# Tuning a minibinder against ribonuclease VapC

The target is ribonuclease VapC from Neisseriaceae.

Target sequence: MKYLLDTNTISHIFKKNPIATAHLVNQPREHIAVSSVAFAEICYGLAKKPEATTLQRTAQLFFQQVQILPFNQDIAQSYGTFRAHLEKTGKNLSPLDMMIAAHADSLGLILVSNDQAFHQIDGLQVVDWTIAV

Starting binder: MTAEEIAKKVVELYKEGRFEEVFEILRKNRNKLPEIAKYLVKEAGKYIDADPDEENEGSILLELPLVLFFVKSLGGNDEEEIEKLIEIMRQPR

Predicted complex (target, then binder):
């Protein structure tokens, strides 16, 4: 595994963003991972729109193909250290965004996000799949 | 057949619900999958302003790059996995 996709990157793919979709399909599928935290956010978004059957179908096609990584005990311990350090530097992200960032950092994965807030985190590798290669 | 000709045939088969034939032609042309995906992603992108919750040409054209993403990584014993994807593809849009 190489890339951990954030919720917004997945949403760009679902909305037919050709740049984000091109980045995805250029990867072997075994390189692509999603945190169970990001998956939970997508599941919530889908549950709010039960009538969006095209979107539900796109999500089923996507998640059948990628690995959903558990936010297990080791990741949770790393998150605690990660969040405490980040808060001391005065930087605030949502708790869910901190969990996703800590998940990527703990496993040495590249976080895929277009959110500039992640670039402020020292040592976190971030790439933006909304930018053409 | 060129990658573009294969892509057009794949789109036709997909619209007709001939999903087993889609996997067959893609698997036979595995060496051309990057070029096929590039064509399909470009065509899907023409519909980026369309409503993502509604079925249209762009939603069909997006589903195929996701299928190609899957086919690109398939090995020799993938029939069960292909069947699961086809079940999803047959659901109403």
């Amino acid at each position: 595994m190489k890339y951990l996709l954030d919720t917004n990157t997945i949403s760009h793919i679902f909305k037919k963003n050709p740049i984000a979709t091109a980045h995805l399909v250029n990867q072997p599928r075994e390189h692509i991972a999603v945190s169970s935290v990001a998956f939970a956010e997508i599941c919530y978004g889908l549950a709010k729109k039960p009538e969006a059957t095209t979107l539900q179908r796109t999500a089923q096609l996507f998640f059948q193909q990628v690995q959903i990584l558990p936010f297990n005990q080791d990741i949770a311990q790393s998150y605690g250290t990660f969040r405490a350090h980040l808060e001391k530097t005065g930087k605030n992200l949502s708790p869910l965004d901190m969990m996703i960032a800590a998940h990527a950092d703990s496993l040495g994965l590249i976080l895929v996000s277009n959110d500039q807030a992640f670039h402020q985190i020292d040592g976190l590798q971030v790439v933006d799949w909304t930018i053409a290669v | 057949m060129t990658a573009e000709e294969i892509a057009k045939k794949v789109v036709e088969l997909y619209k007709e619900g001939r999903f087993e034939e889609v996997f067959e032609i893609l698997r036979k042309n595995r060496n051309k999958l990057p070029e096929i995906a590039k064509y399909l992603v470009k065509e899907a992108g023409k519909y980026i302003d369309a409503d993502p919750d509604e079925e249209n040409e762009g939603s069909i054209l997006l589903e195929l790059p996701l299928v190609l993403f899957f086919v690109k990584s398939l090995g020799g014993n993938d029939e069960e996995e292909i069947e699961k994807l086809i079940e999803i593809m047959r659901q109403p849009r």

Nothing here is measured at the bench: structures and outcomes alike are computed predictions.

## The central helices and neighboring loop

What does V41K/F69H do to the starting binder? Predicted affinity decreases sharply. Binder V41 normally rests on target P18, T21 and A22, while F69 lies against a largely nonpolar target patch including L24, V25, I32 and V66. The variant has no reliable bound structure. Polar side chains may suit these surfaces poorly, but neither mutation can be blamed alone.

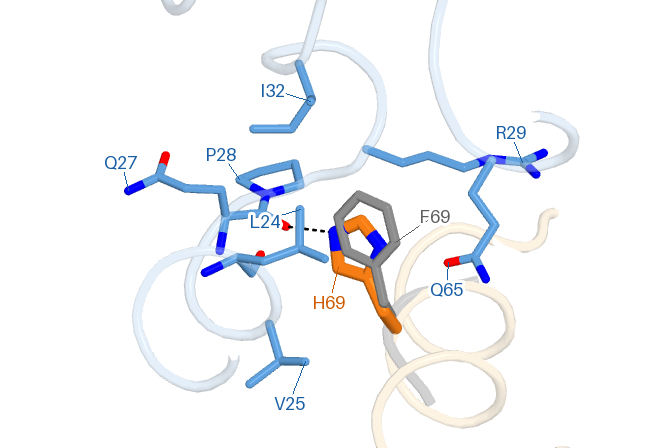
F69H near target L24, V25 and R29, with the old side chain gray, the new one orange and target residues blue. Each close-up shows one of several predicted models, with close polar atoms joined by dashes; the text follows the consensus of the predictions, so the two can differ.

How does the loop take D53P? Predicted affinity decreases. Binder D53 forms a salt bridge with target K49 and touches A52, whereas proline finds no lasting partner. Losing the charge pair probably matters, as may stiffening the loop.

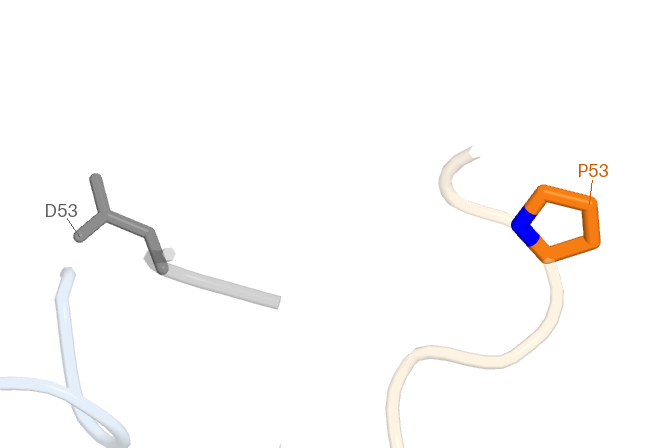
D53P, with the old binder laid onto the new pose and no target residue near enough to draw.

What about A44K/R90K? The result is a large decrease in predicted affinity. Binder A44 and R90 only graze target K16 and R57, respectively, and the variant cannot be placed with confidence. A new positive charge near target K16 could be repulsive, though the mutations are not tested separately.

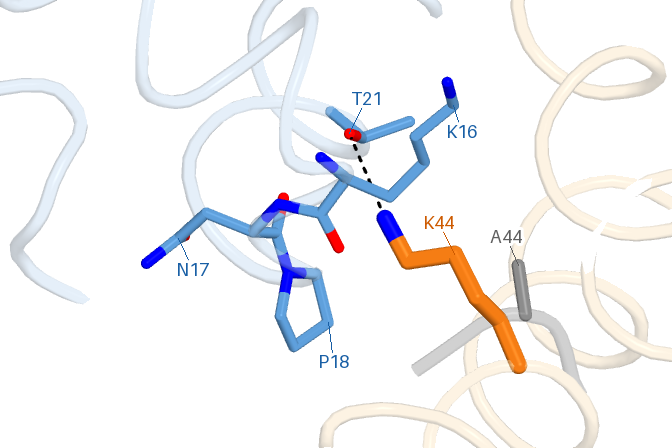
A44K beside target K16, N17, P18 and T21.

How does S59K fare in helix 4? It decreases predicted affinity. Binder S59 brushes target K16 and T54, while lysine brushes only T54, and binder Q91 loses its hydrogen bond to target Q60. Repulsion from target K16 is again plausible.

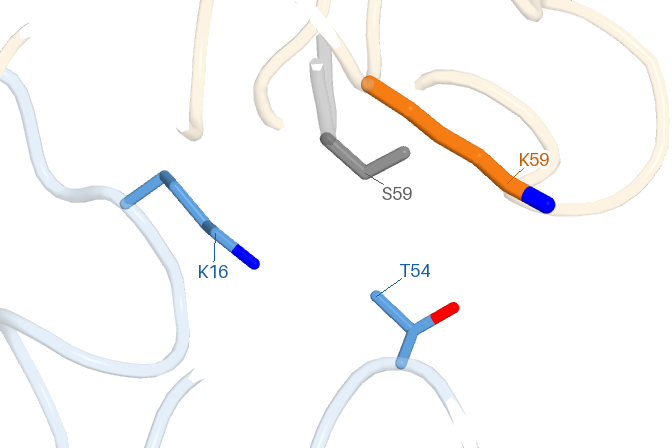
S59K near target K16 and T54.

What happens with Y47A? Predicted affinity decreases. The tyrosine only skims target K16, and alanine makes no consistent contact. Nearby contacts shift too, with binder L62 leaving target F14, so the ring may help position this region.

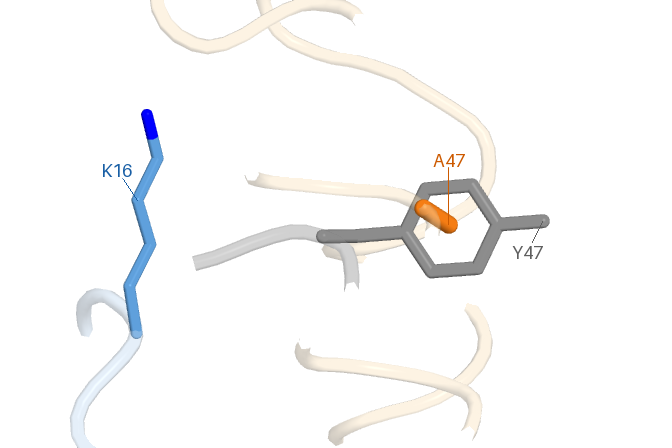
Y47A next to target K16.

Where does E63Y/F69D lead? To a steep decrease in predicted affinity. Binder E63 originally pairs with target R57, and F69 covers the nonpolar patch. No dependable pose emerges, but removing a salt bridge and putting a charge against a greasy surface are both likely costs.

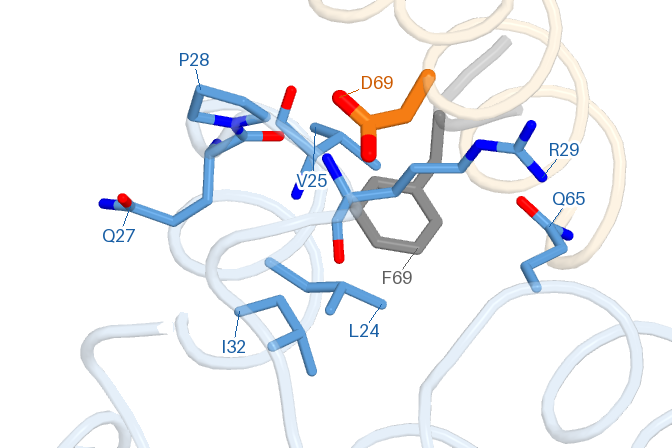
F69D, laid onto the earlier design's pose, near target L24, V25 and R29.

And F69Y on its own? Predicted affinity decreases here too. Tyrosine keeps the phenylalanine's contacts with target L24, V25 and R29 but loses I32, Q65 and V66. The patch seems to accommodate the added hydroxyl poorly.

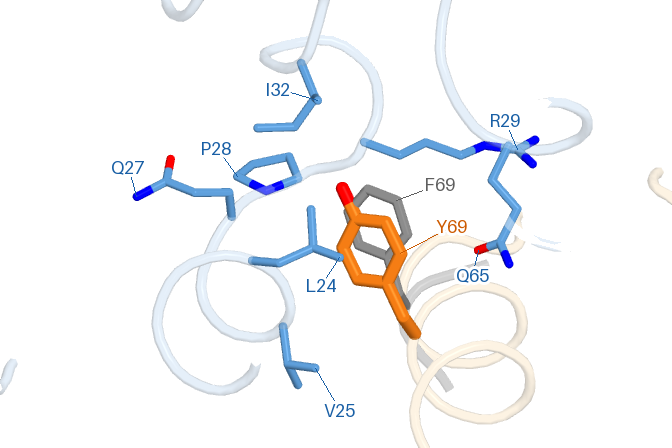
F69Y among target L24, V25, R29 and I32.

## Helix 3 and the C-terminal end

What is the effect of G45F/I88T? Predicted affinity decreases. Phenylalanine settles against target P18 and I19, where glycine makes little contact. Binder position 88 trades a backbone hydrogen bond with target R57 for a hydrogen bond to Q64. Losses elsewhere, at target N17, T21 and N26, may outweigh the gains.

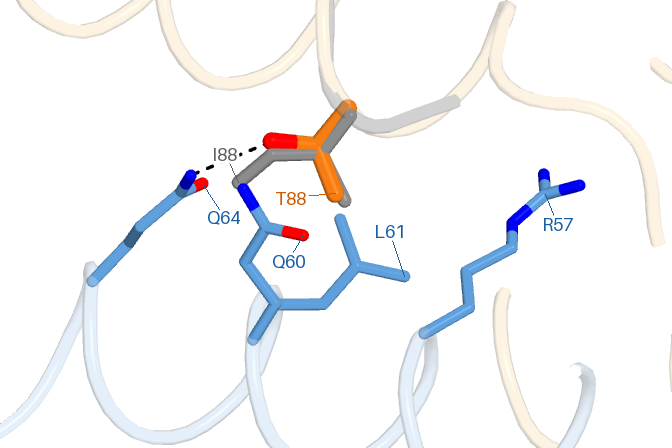
I88T with target R57, Q60, L61 and Q64.

How does G45I/Q91N compare with the starting design, still the current lead? It also decreases predicted affinity. Isoleucine meets target P18, but the shorter asparagine gives up binder Q91's hydrogen bonds to target R57 and Q60. Both variants that enlarge G45 lose contacts at target N17 and N26, hinting that bulk here shifts the binder.

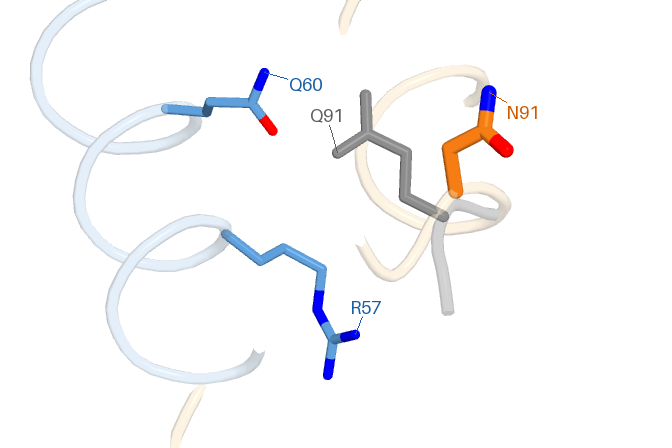
Q91N near target R57 and Q60.

## The loop between helices 3 and 4

What does P52E bring? Predicted affinity increases, and this variant becomes the current lead. Proline hardly reaches target K16 and T54, whereas glutamate lies against target K15 and forms a salt bridge with K49. Binder Y47 also closes onto target K16. A negative charge appears well matched to this lysine-rich surface.

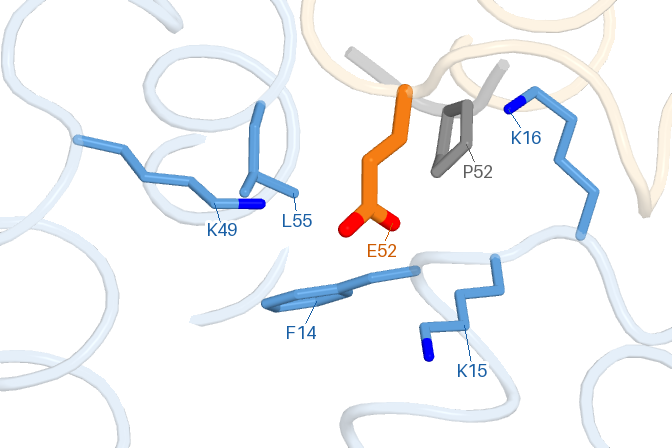
P52E among target K15, K16, K49 and L55.

With E52 in place, what follows from I48E/P65A? A large increase in predicted affinity, so both mutations join the current lead. Binder I48 simply rests on target N17; glutamate keeps that contact, hydrogen-bonds to N17 and reaches K16. Binder A65 grazes target T21 and V25, little more than proline does, but removing a proline may steady helix 4. Either mutation, or both, could be responsible.

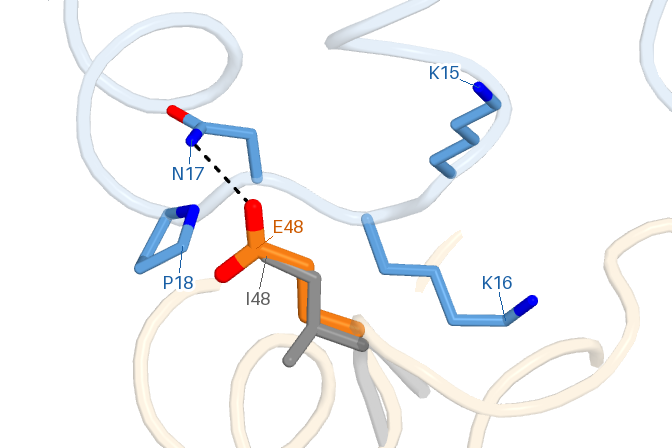
I48E beside target K15, K16, N17 and P18.

## Helix 4 and its flanks

How does L62V/P92Q turn out? Predicted affinity decreases. Binder L62 spans target I13, F14 and K16, while the shorter valine retains only K16. Binder Q92 finds target T53, replacing proline's faint contact with R57, but this apparently cannot offset the lost nonpolar packing.

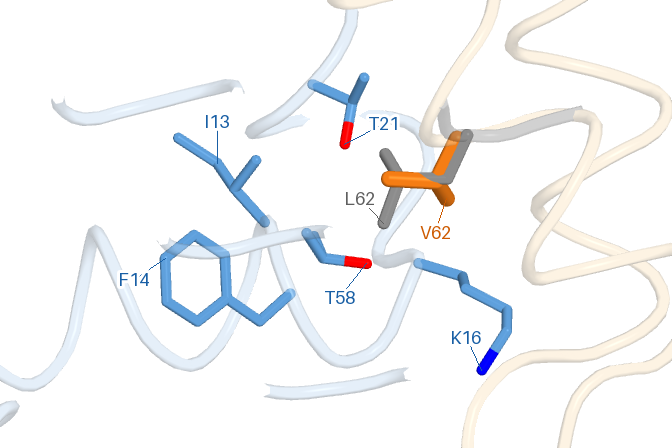
L62V facing target I13, F14 and K16.

What comes of P34N/F69L? Predicted affinity increases, and both mutations carry forward. Binder position 34 has no stable target contact before or after. Leucine keeps only target L24 and R29 from the phenylalanine's footprint, while binder V41 gains target V25 and binder S73 hydrogen-bonds to target R29. A smaller nonpolar residue may let its neighbors settle, though the contacts do not clearly explain the gain and P34N may contribute.

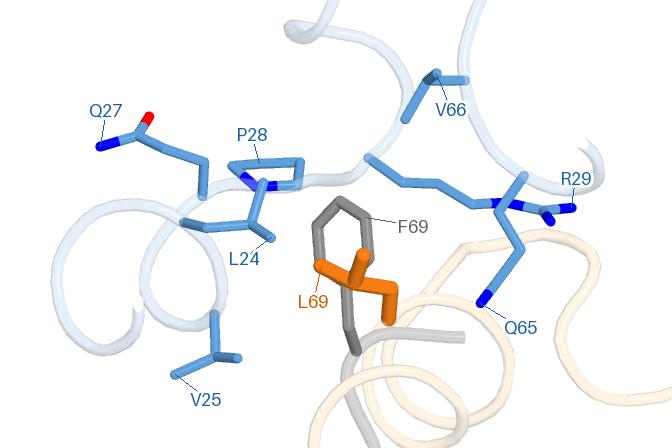
F69L near target L24, V25 and R29.

What does K72F/E81T do to this new lead? It decreases predicted affinity. Binder K72 donates a hydrogen bond to the backbone of target V25, which a phenylalanine ring cannot do, and threonine loses binder E81's salt bridge with target R29. Either polar link could account for the decline.

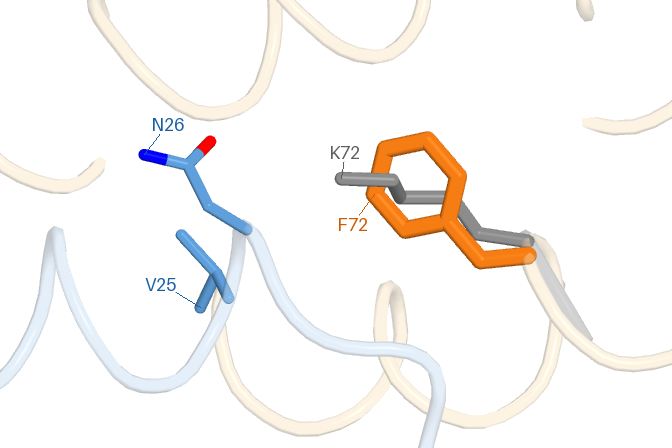
K72F beside target V25 and N26.

How about L69W/V71P? Predicted affinity decreases greatly. Tryptophan covers far more than leucine, reaching target I32, F62 and V66, and proline touches target P28 and R29 where valine has no steady partner. Yet binder V41 leaves target P18 and A22. Proline may distort helix 4, or the large ring may displace the binder; a wider footprint need not mean a better fit.

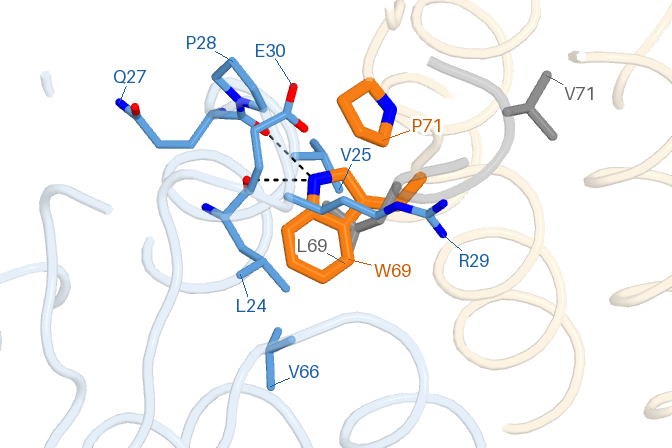
L69W/V71P near target L24, V25, P28 and R29.

And what of L74Y/I88R? Predicted affinity decreases. Binder L74 only brushes target E30, while tyrosine hydrogen-bonds to R29. Arginine adds hydrogen bonds to target R57 and Q60 but loses isoleucine's packing against Q64. Meanwhile, binder E55 and S73 lose their polar links to target R57 and R29, suggesting that the new interactions compete with existing ones.

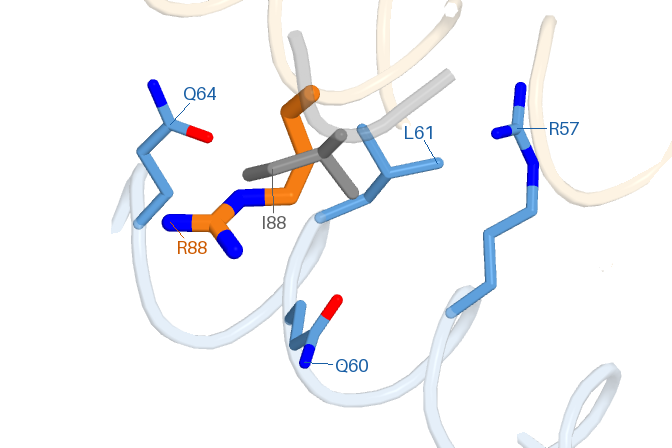
I88R among target R57, Q60, L61 and Q64.

## What VapC wants from a binder

The best design carries P34N/I48E/P52E/P65A/F69L, with a confidently modelled interface and a large increase in predicted affinity over the start.

Final binder: MTAEEIAKKVVELYKEGRFEEVFEILRKNRNKLNEIAKYLVKEAGKYEDADEDEENEGSILLELALVLLFVKSLGGNDEEEIEKLIEIMRQPR

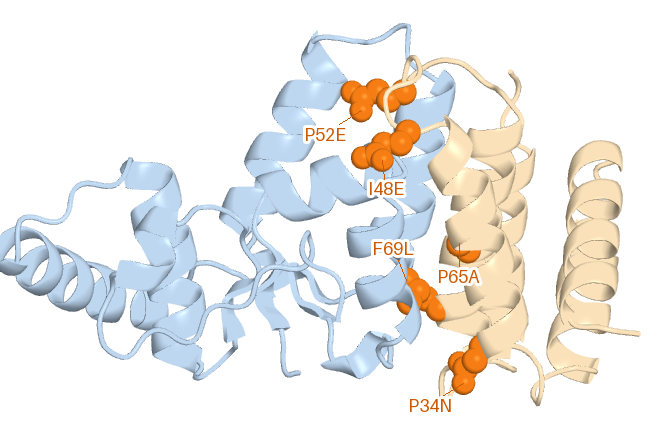
The final complex, with the target pale blue, the binder pale orange and side chains that differ from the start as orange spheres.

The predictions favor a nonpolar center: binder V41 against target P18, A22 and V25, L62 reaching target I13 and F14, and I88 against target L61. At binder position 69 they favor a hydrophobic side chain, with leucine in the best combination.

Around that center, they favor acidic residues facing the target's basic surface, most clearly binder E52 near target K15 and K49, supported by E48 and D53 in the same loop. The best design also has salt bridges from binder E55 and E63 to target R57 and from binder E81 to target R29, plus hydrogen bonds from binder K72 and Q91.

The predictions disfavor added lysines near target K16, trimming binder Y47 or L62, bulk at binder G45, polar or oversized residues at binder position 69, and proline in helix 4. Many of these lessons rest on paired mutations and remain tentative.